# Stepwise editing of a minibinder against Arthrobacter protein GlcG

Target, protein GlcG from Arthrobacter: MYERPTLSHEAASGIMQAVLGSTHHQNGAPAGVACAIVGSLGELIAFGAQDGCGALPRKLASRKAYTSLILRRTTTEVKAAVDAGQIDMDRLNDPELAPMPGGAPLLVDGVIVGAIGISGLPPADDAAIAEEAAAAFNVTTTGSAASQTMQ

Starting minibinder: MFSREEVFRELEKLMREYGQDLDDLYEKFDYLLRAYRKSAARGEAKSPEAAKRVIREIFEIVFVPA

The predicted pose of the binder on its target:
Amino acid sequence: MYERPTLSHEAASGIMQAVLGSTHHQNGAPAGVACAIVGSLGELIAFGAQDGCGALPRKLASRKAYTSLILRRTTTEVKAAVDAGQIDMDRLNDPELAPMPGGAPLLVDGVIVGAIGISGLPPADDAAIAEEAAAAFNVTTTGSAASQTMQ
Amino acid sequence: MFSREEVFRELEKLMREYGQDLDDLYEKFDYLLRAYRKSAARGEAKSPEAAKRVIREIFEIVFVPA
């Protein structure tokens, strides 16, 4: 039996709710972002969007998460590699990929178990939100037994 | 165009070349095979040498981060 850590629905929902609950403009209004969490096979586990989020960001959030999972890096890094001519996205011929900042892998003990995607703000802001959420998740799994479980 | 089995053997060879754990073989094979077949359908893998290059390129993009 081959076993790998998997991202539970509860963990994915927790990450998503933390992002959507804390992402606001300076005046306290929701920023209008969409957040998607995919699992280790690329399956969508959780999705939500703040009021004011447009149709396109809703679609892009899941694609950014998927891209980060498949290419095993942040989509900021993917975009940089594409811009540098190091990756030919046409080679993959996968229309679900979106090499746009805002995606980050979710890791447990160095193993990718899923990815998060954020869309609805300028690219650097989407990336910061995704990468900060991923960093917060990844750190909570490095402690001693059980005391640092996923949040 | 390489058969499913030939693509599998190429992936296994690349995983050994890059020192990757073969326990991940099934996760990597399905995506790589689909991407390879799309490239082959576009006429980009007409010789054994071209097929190997396409497979290696996909592998390096997807499974070998910079």

All structures and binding effects described here came from computational prediction, not from experiment.

## Step 1. E44T

The binder edit E44T made predicted binding much stronger and gave the first running best. The starting design could not be placed reliably on the target, whereas the variant could. T44, in a loop, formed no lasting contact with GlcG, so the contacts did not explain the gain.

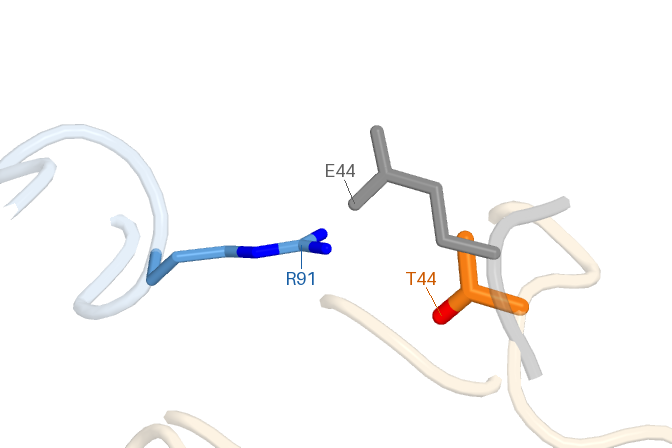
Binder edit E44T with target R91, showing the old side chain in gray, the new one in orange and the target in blue. Only one of the repeated predictions is pictured each time, with dashes for its possible hydrogen bonds; the text goes by what most predictions agree on, which may be fewer bonds.

## Step 2. Q20E/D23G/E27A

With Q20E/D23G/E27A, computed binding fell sharply, and the edits were discarded. Binder Q20 had only grazed target R72. In the binder's second helix, D23 had rested against target Y2 and made a backbone hydrogen bond with target R4, while E27 had hydrogen-bonded to target S40. The variant had no dependable docking position, and the loss could not be assigned to one edit.

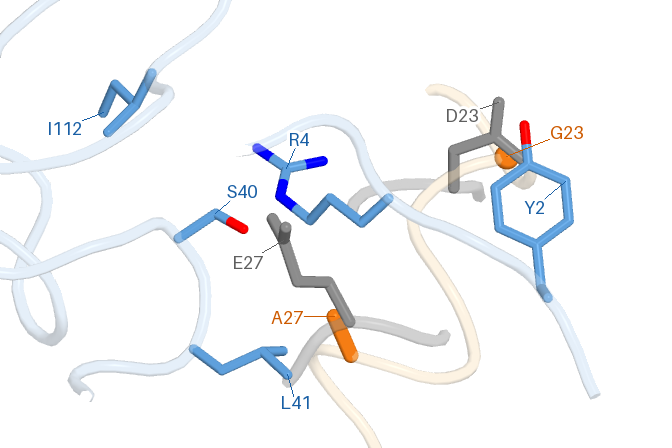
E27A and D23G with target Y2, R4, S40, L41 and I112.

## Step 3. K28Q

K28Q left predicted binding essentially unchanged and was not retained. The lysine, in helix 2, had brushed target S40, L69 and I70. Glutamine hydrogen-bonded to the backbone of target I70 and to target R72, against which it also lay. Binder D24 and V62 gained contact with R72, and binder E27 hydrogen-bonded to target Y2. A neutral amide is a plausible partner for arginine, but the added contacts brought no net benefit.

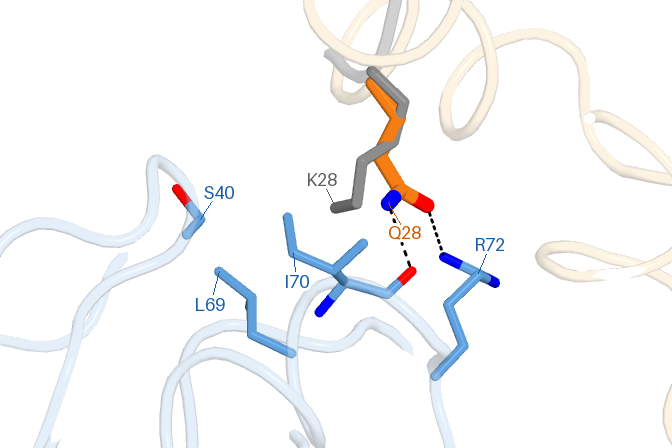
K28Q with target S40, L69, I70 and R72.

## Step 4. Y31Q/R42K/E57M

Y31Q/R42K/E57M was strongly disfavored by the calculation and was dropped. Binder Y31 had lain against target I70 and D94, hydrogen-bonding to the latter, and binder R42 had skimmed target N93. E57, in the binder's third helix, had formed a salt bridge with target R91. Removing the aromatic ring or the negative charge might have caused the variant's uncertain placement, but the edits were not separated.

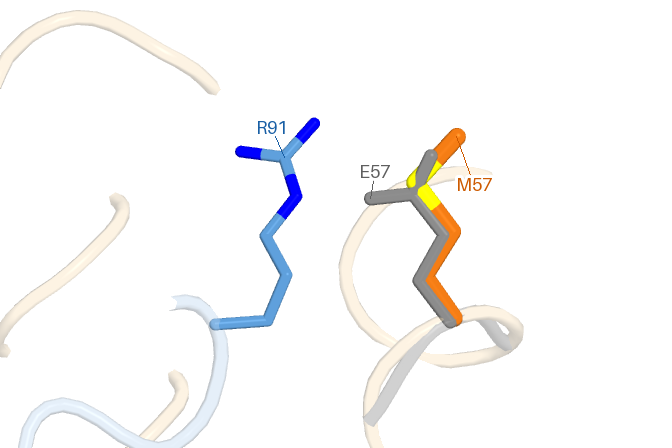
E57M with target R91, the variant overlaid on the earlier design's pose.

## Step 5. D23G

On its own, D23G greatly weakened predicted binding and was rejected. Binder D23 had contacted target Y2 and R4, and no reliable complex emerged with glycine. Glycine has no side chain to meet the tyrosine and tends to loosen helices, either of which may have mattered in this sequence background.

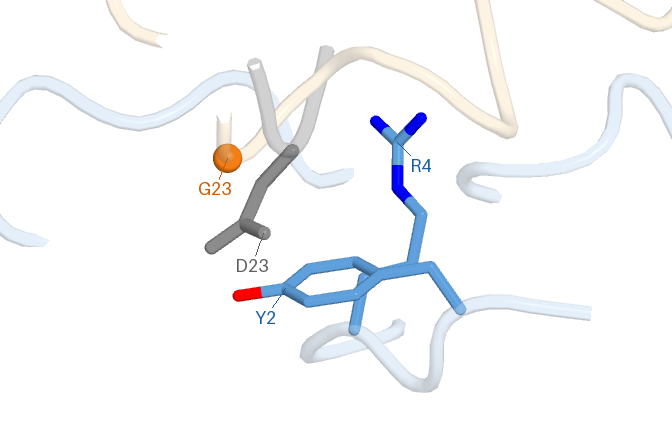
D23G with target Y2 and R4.

## Step 6. Y26H/E57D/I61L

Y26H/E57D/I61L underperformed badly in silico, leaving the running best in place. Binder Y26 had leaned on target Y2, E57 had paired with target R91, and I61 had nestled among target I87, R91 and L92. Aspartate keeps the charge but shortens the reach, and leucine keeps the size but moves the branch point. These modest changes, together with histidine at position 26, left the binding mode unresolved.

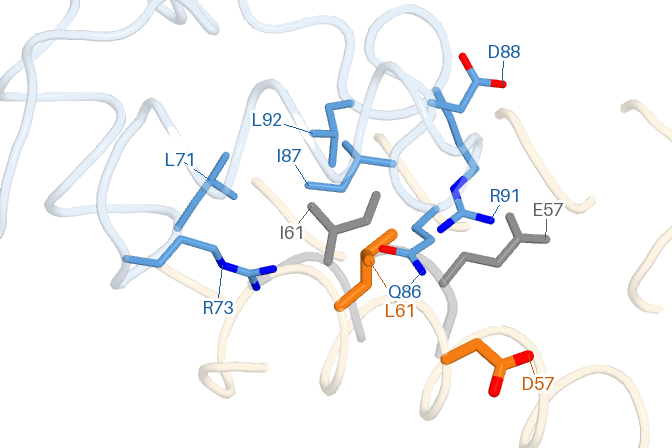
I61L and E57D with target L71, R73, Q86, I87, D88, R91 and L92.

## Step 7. D23S/I58L/A66Y

Computed binding went down steeply with D23S/I58L/A66Y, which was set aside. Besides altering the binder residue facing target Y2 and R4, the edits replaced I58, at the fringe of target R91 and L92, and the terminal A66, which sat against target Q86. The variant could not be positioned with confidence, so the effect of each edit remained unknown.

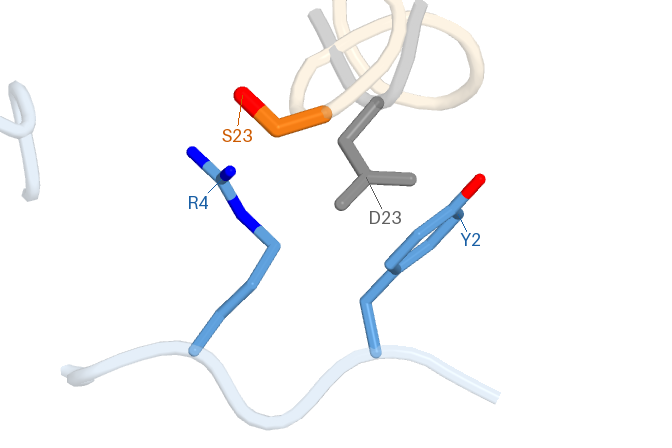
D23S with target Y2 and R4.

## Step 8. E27D

E27D gave far weaker predicted binding and was not kept. Binder E27 had hydrogen-bonded to target S40, in a loop. Aspartate is one methylene shorter and may not have reached that serine, a loss this version of the binder perhaps could not absorb. The modelled complex was too uncertain to confirm this.

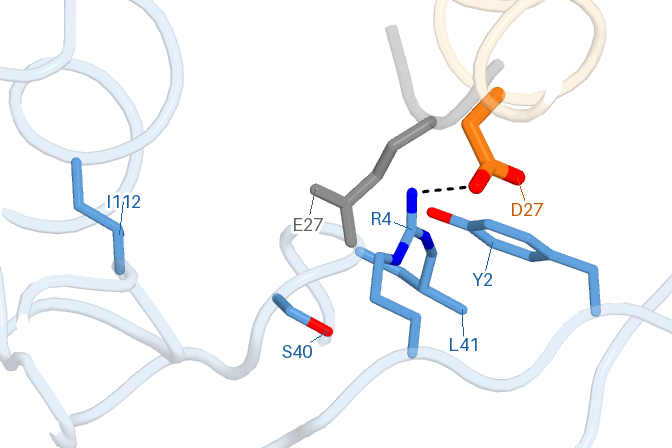
E27D with target Y2, R4, S40, L41 and I112.

## Step 9. E27R

The charge reversal E27R lowered computed binding and was rejected, although the binder still docked. Arginine preserved the hydrogen bond to target S40 and added contact with target R4 and L41, while binder K28 settled against target I70. However, it also put a positive charge close to target R4, and that repulsion probably outweighed the extra packing.

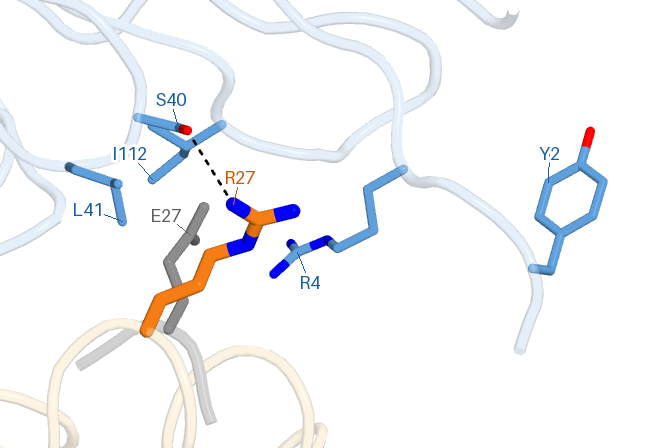
E27R with target Y2, R4, S40, L41 and I112.

## Step 10. I61Y

The calculation heavily disfavored I61Y, and isoleucine was retained. Binder I61 had fitted against target I87, L92 and R91, a largely nonpolar patch. Tyrosine is bulkier, more rigid and polar at its tip, and it probably did not fit there. No credible docked arrangement was obtained.

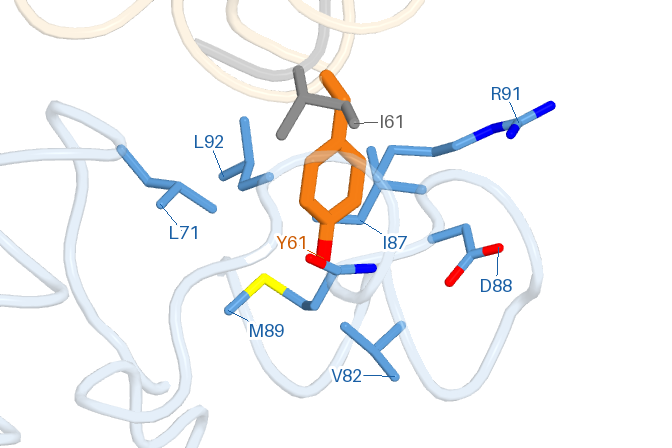
I61Y with target L71, V82, I87, D88, M89, R91 and L92, the variant overlaid on the earlier design's pose.

## Step 11. Y26L/K28Q/T44E

Y26L/K28Q/T44E outperformed the running best in silico and replaced it. Binder L26 gave up the tyrosine's contact with target Y2. Q28 again hydrogen-bonded to target R72 and the backbone of target I70. The restored E44 formed a salt bridge with target R91, where threonine had made no stable contact. Binder S39 and V54 also engaged R91, and binder D24 met target R72.

Richer contacts around these arginines may have produced the gain, but no single edit could be credited, and K28Q alone had been neutral. Glutamate at position 44 was evidently acceptable in this setting, despite step 1.

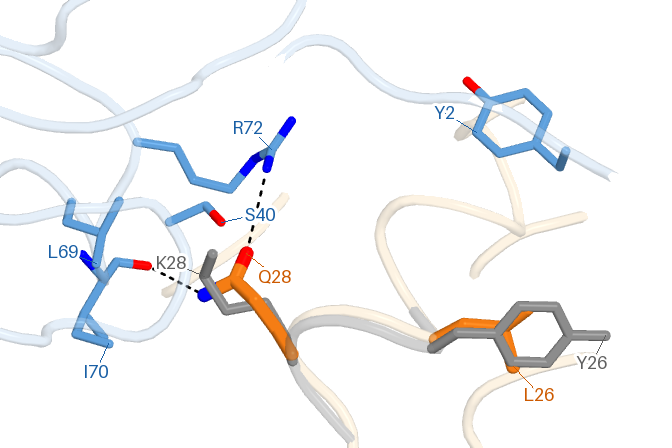
K28Q and Y26L with target Y2, S40, L69, I70 and R72.

## Step 12. Y31A/R42Q/E57T

Predicted binding was much weaker with Y31A/R42Q/E57T, and the edits were abandoned. Alanine removed the binder ring that met target I70 and D94, and threonine removed the charge that paired with target R91. Binder R42 had hydrogen-bonded to target N93 while lying near the like-charged R91. Any relief of that repulsion by glutamine was not enough to give a well-defined complex.

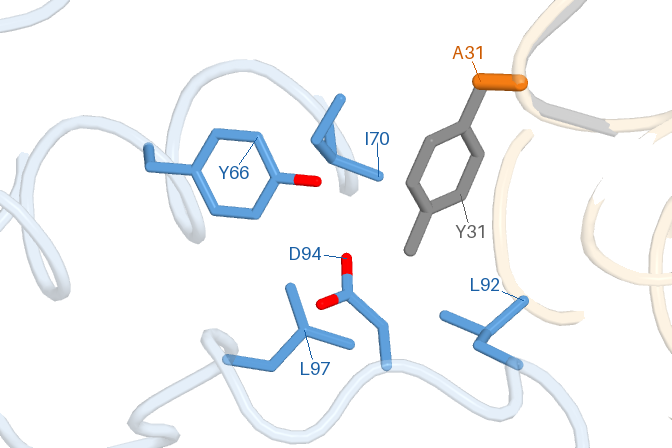
Y31A with target Y66, I70, L92, D94 and L97, the variant overlaid on the earlier design's pose.

## Step 13. A66N

A66N made no appreciable difference to computed binding and was not adopted. At the binder's C-terminus, alanine had rested on target Q86. Asparagine made only glancing contact with target R73, A81 and Q86, suggesting that this edge of the interface could accept a small polar group without benefiting from it.

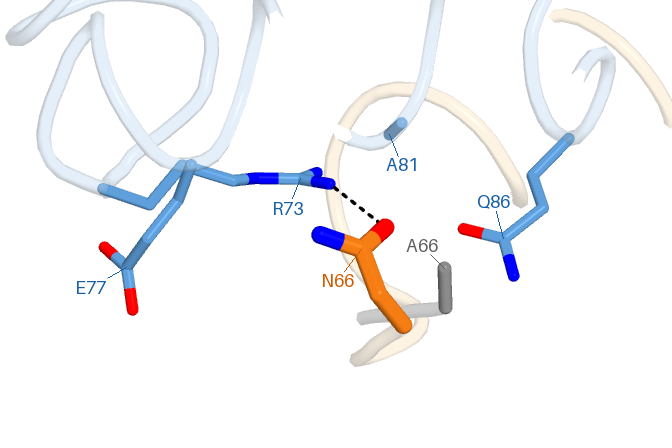
A66N with target R73, E77, A81 and Q86.

## Step 14. K38R/E57L/A66R

K38R/E57L/A66R caused a large drop in computed binding and was discarded. Binder K38 had run alongside target N93 and hydrogen-bonded to its backbone. Leucine at position 57 could not keep the salt bridge to target R91, and arginine at position 66 added bulk and charge where alanine had met target Q86. The binder's placement became unreliable, possibly in part because its greater positive charge suited an arginine-rich surface poorly.

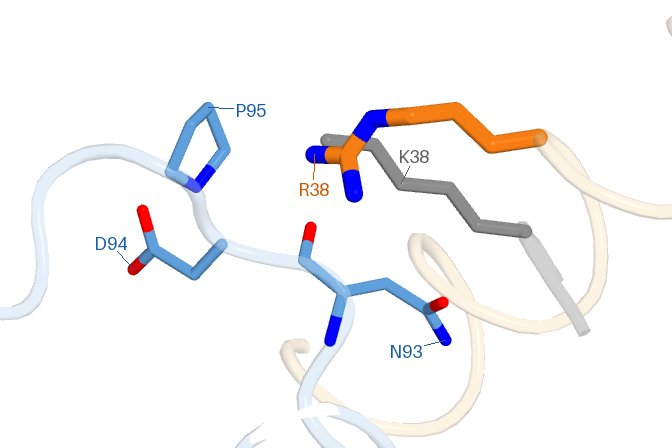
K38R with target N93, D94 and P95, the variant overlaid on the earlier design's pose.

## Step 15. Y31R

Y31R markedly weakened predicted binding, so tyrosine stayed. Arginine still touched target I70 but lost the packing and hydrogen bond with target D94, despite its complementary charge. Elsewhere, binder V62 lost contact with target R72, binder E57 came near the like-charged target D88, and binder D21 gained a salt bridge to target R4. This single edit suggested that the site needed the tyrosine's flat ring and hydroxyl, consistent with steps 4 and 12.

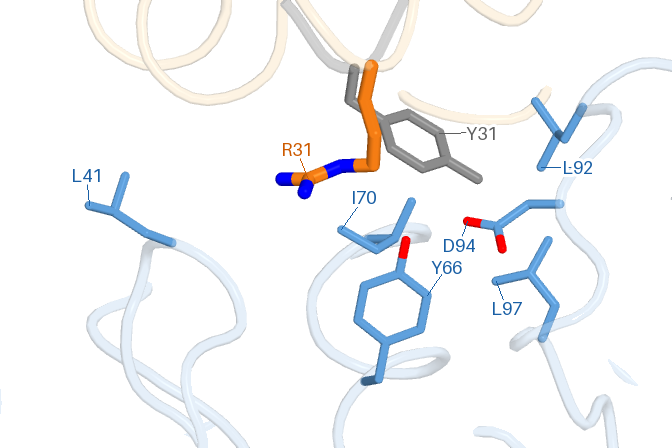
Y31R with target L41, Y66, I70, L92, D94 and L97.

## Step 16. A35L/I61L/F63Y

A35L/I61L/F63Y fared far worse than the running best in silico and was dropped. Binder A35 had sat against target L92, with a backbone hydrogen bond to target N93. I61 had occupied the target's I87/R91/L92 patch and made a backbone hydrogen bond with target R73, while F63 had rested on target R72. Crowding at position 35 or altered shape at 61 might explain the ill-defined docking, but none of the edits was tested alone.

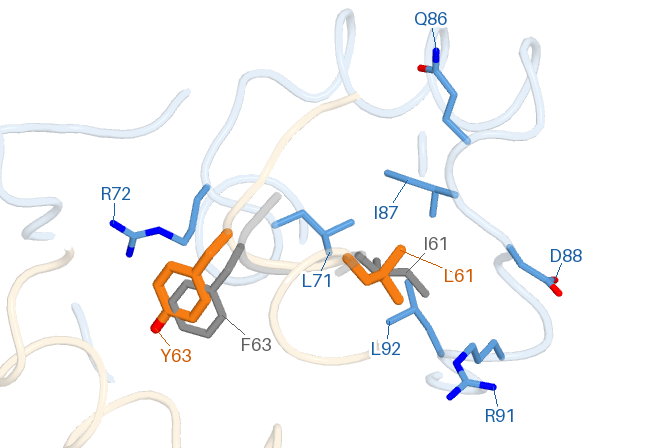
I61L and F63Y with target L71, R72, Q86, I87, D88, R91 and L92.

## Step 17. D23G/E27D/K46E

With D23G/E27D/K46E, computed binding went up, and the variant became the running best. Binder G23 lost the contact with target Y2 and only grazed target R4. D27 kept the salt bridge that E27 had by then formed with R4, but not the hydrogen bond to target S40. Binder D21 gained a salt bridge to R4. Loop position 46 made no persistent target contact as either lysine or glutamate.

D23G and E27D had each been strongly disfavored alone in an earlier background. The additions around target R91 in step 11 may have made the Y2 and S40 contacts dispensable, and K46E may have improved overall charge complementarity. Neither explanation was tested separately.

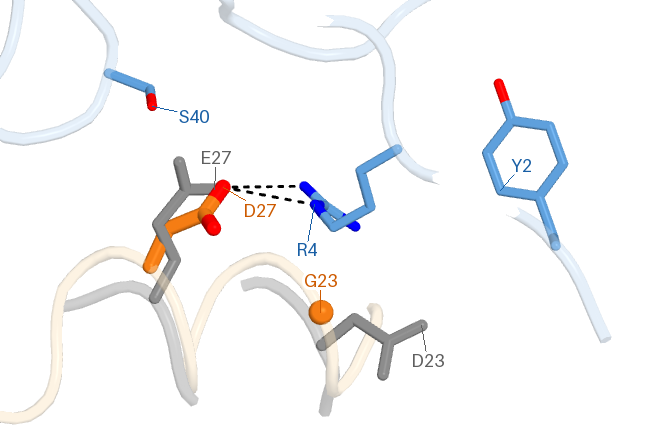
E27D and D23G with target Y2, R4 and S40.

## Step 18. A66N

In the new background, A66N again left predicted binding about level and was not carried forward. Asparagine now hydrogen-bonded to target R73 and lay against target A81 as well as Q86, alanine's partner. As in step 3, additional contacts did not translate into a computed advantage.

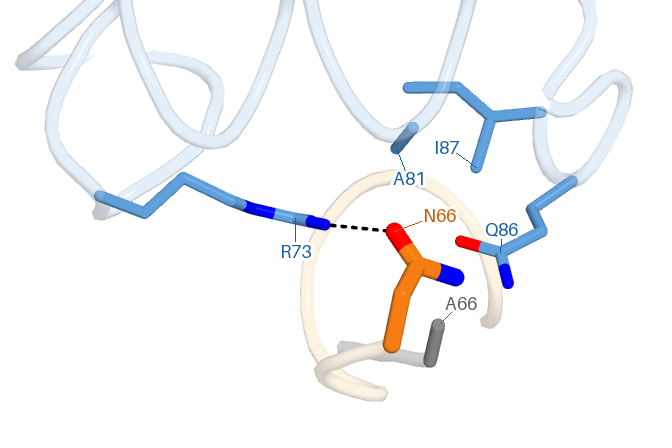
A66N with target R73, A81, Q86 and I87.

## Final design and preferences of the target

The best design came from step 17 and carried D23G/Y26L/E27D/K28Q/K46E, with position 44 back at its original glutamate. Its modelled interface was confidently defined, and its predicted binding was far stronger than that of the starting design.

Final minibinder: MFSREEVFRELEKLMREYGQDLGDLLDQFDYLLRAYRKSAARGEAESPEAAKRVIREIFEIVFVPA

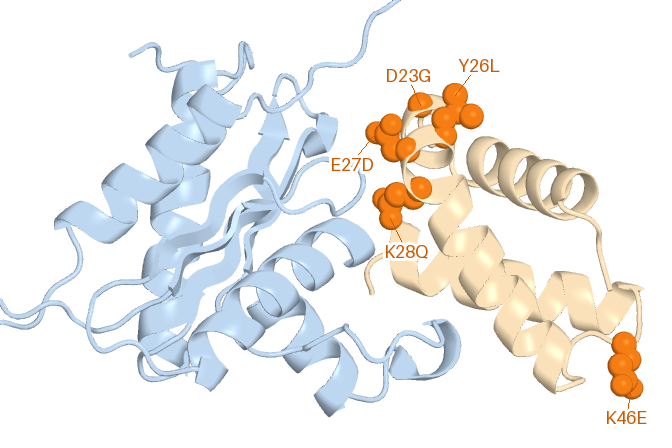
The final complex, with the target in pale blue, the binder in pale orange and side chains differing from the start as orange spheres.

The predictions favored a binder that met the target's arginines with acidic and neutral polar groups. Binder D21, D24 and D27 paired with target R4; D24 and Q28 engaged target R72; and S39, E44 and E57 engaged target R91. Every variant that replaced E57 was strongly disfavored, although each also carried other edits.

Among the packing residues, single edits most clearly supported tyrosine at binder position 31, against target I70 and D94, and isoleucine at 61, against target I87, R91 and L92. Less directly supported were a small residue at 35 beside target L92, hydrogen-bond donors at 38 and 42 for target N93, and nonpolar side chains at 54 and 58 along target R91 and at 62 and 63 along target R72. Position 66 accepted alanine or asparagine about equally.

The calculations argued against a positive charge at binder position 27, replacement of Y31 and a bulky aromatic residue at 61. Preferences at positions 23, 27 and 44 depended on the surrounding sequence, so the predictions favored those residues in particular combinations.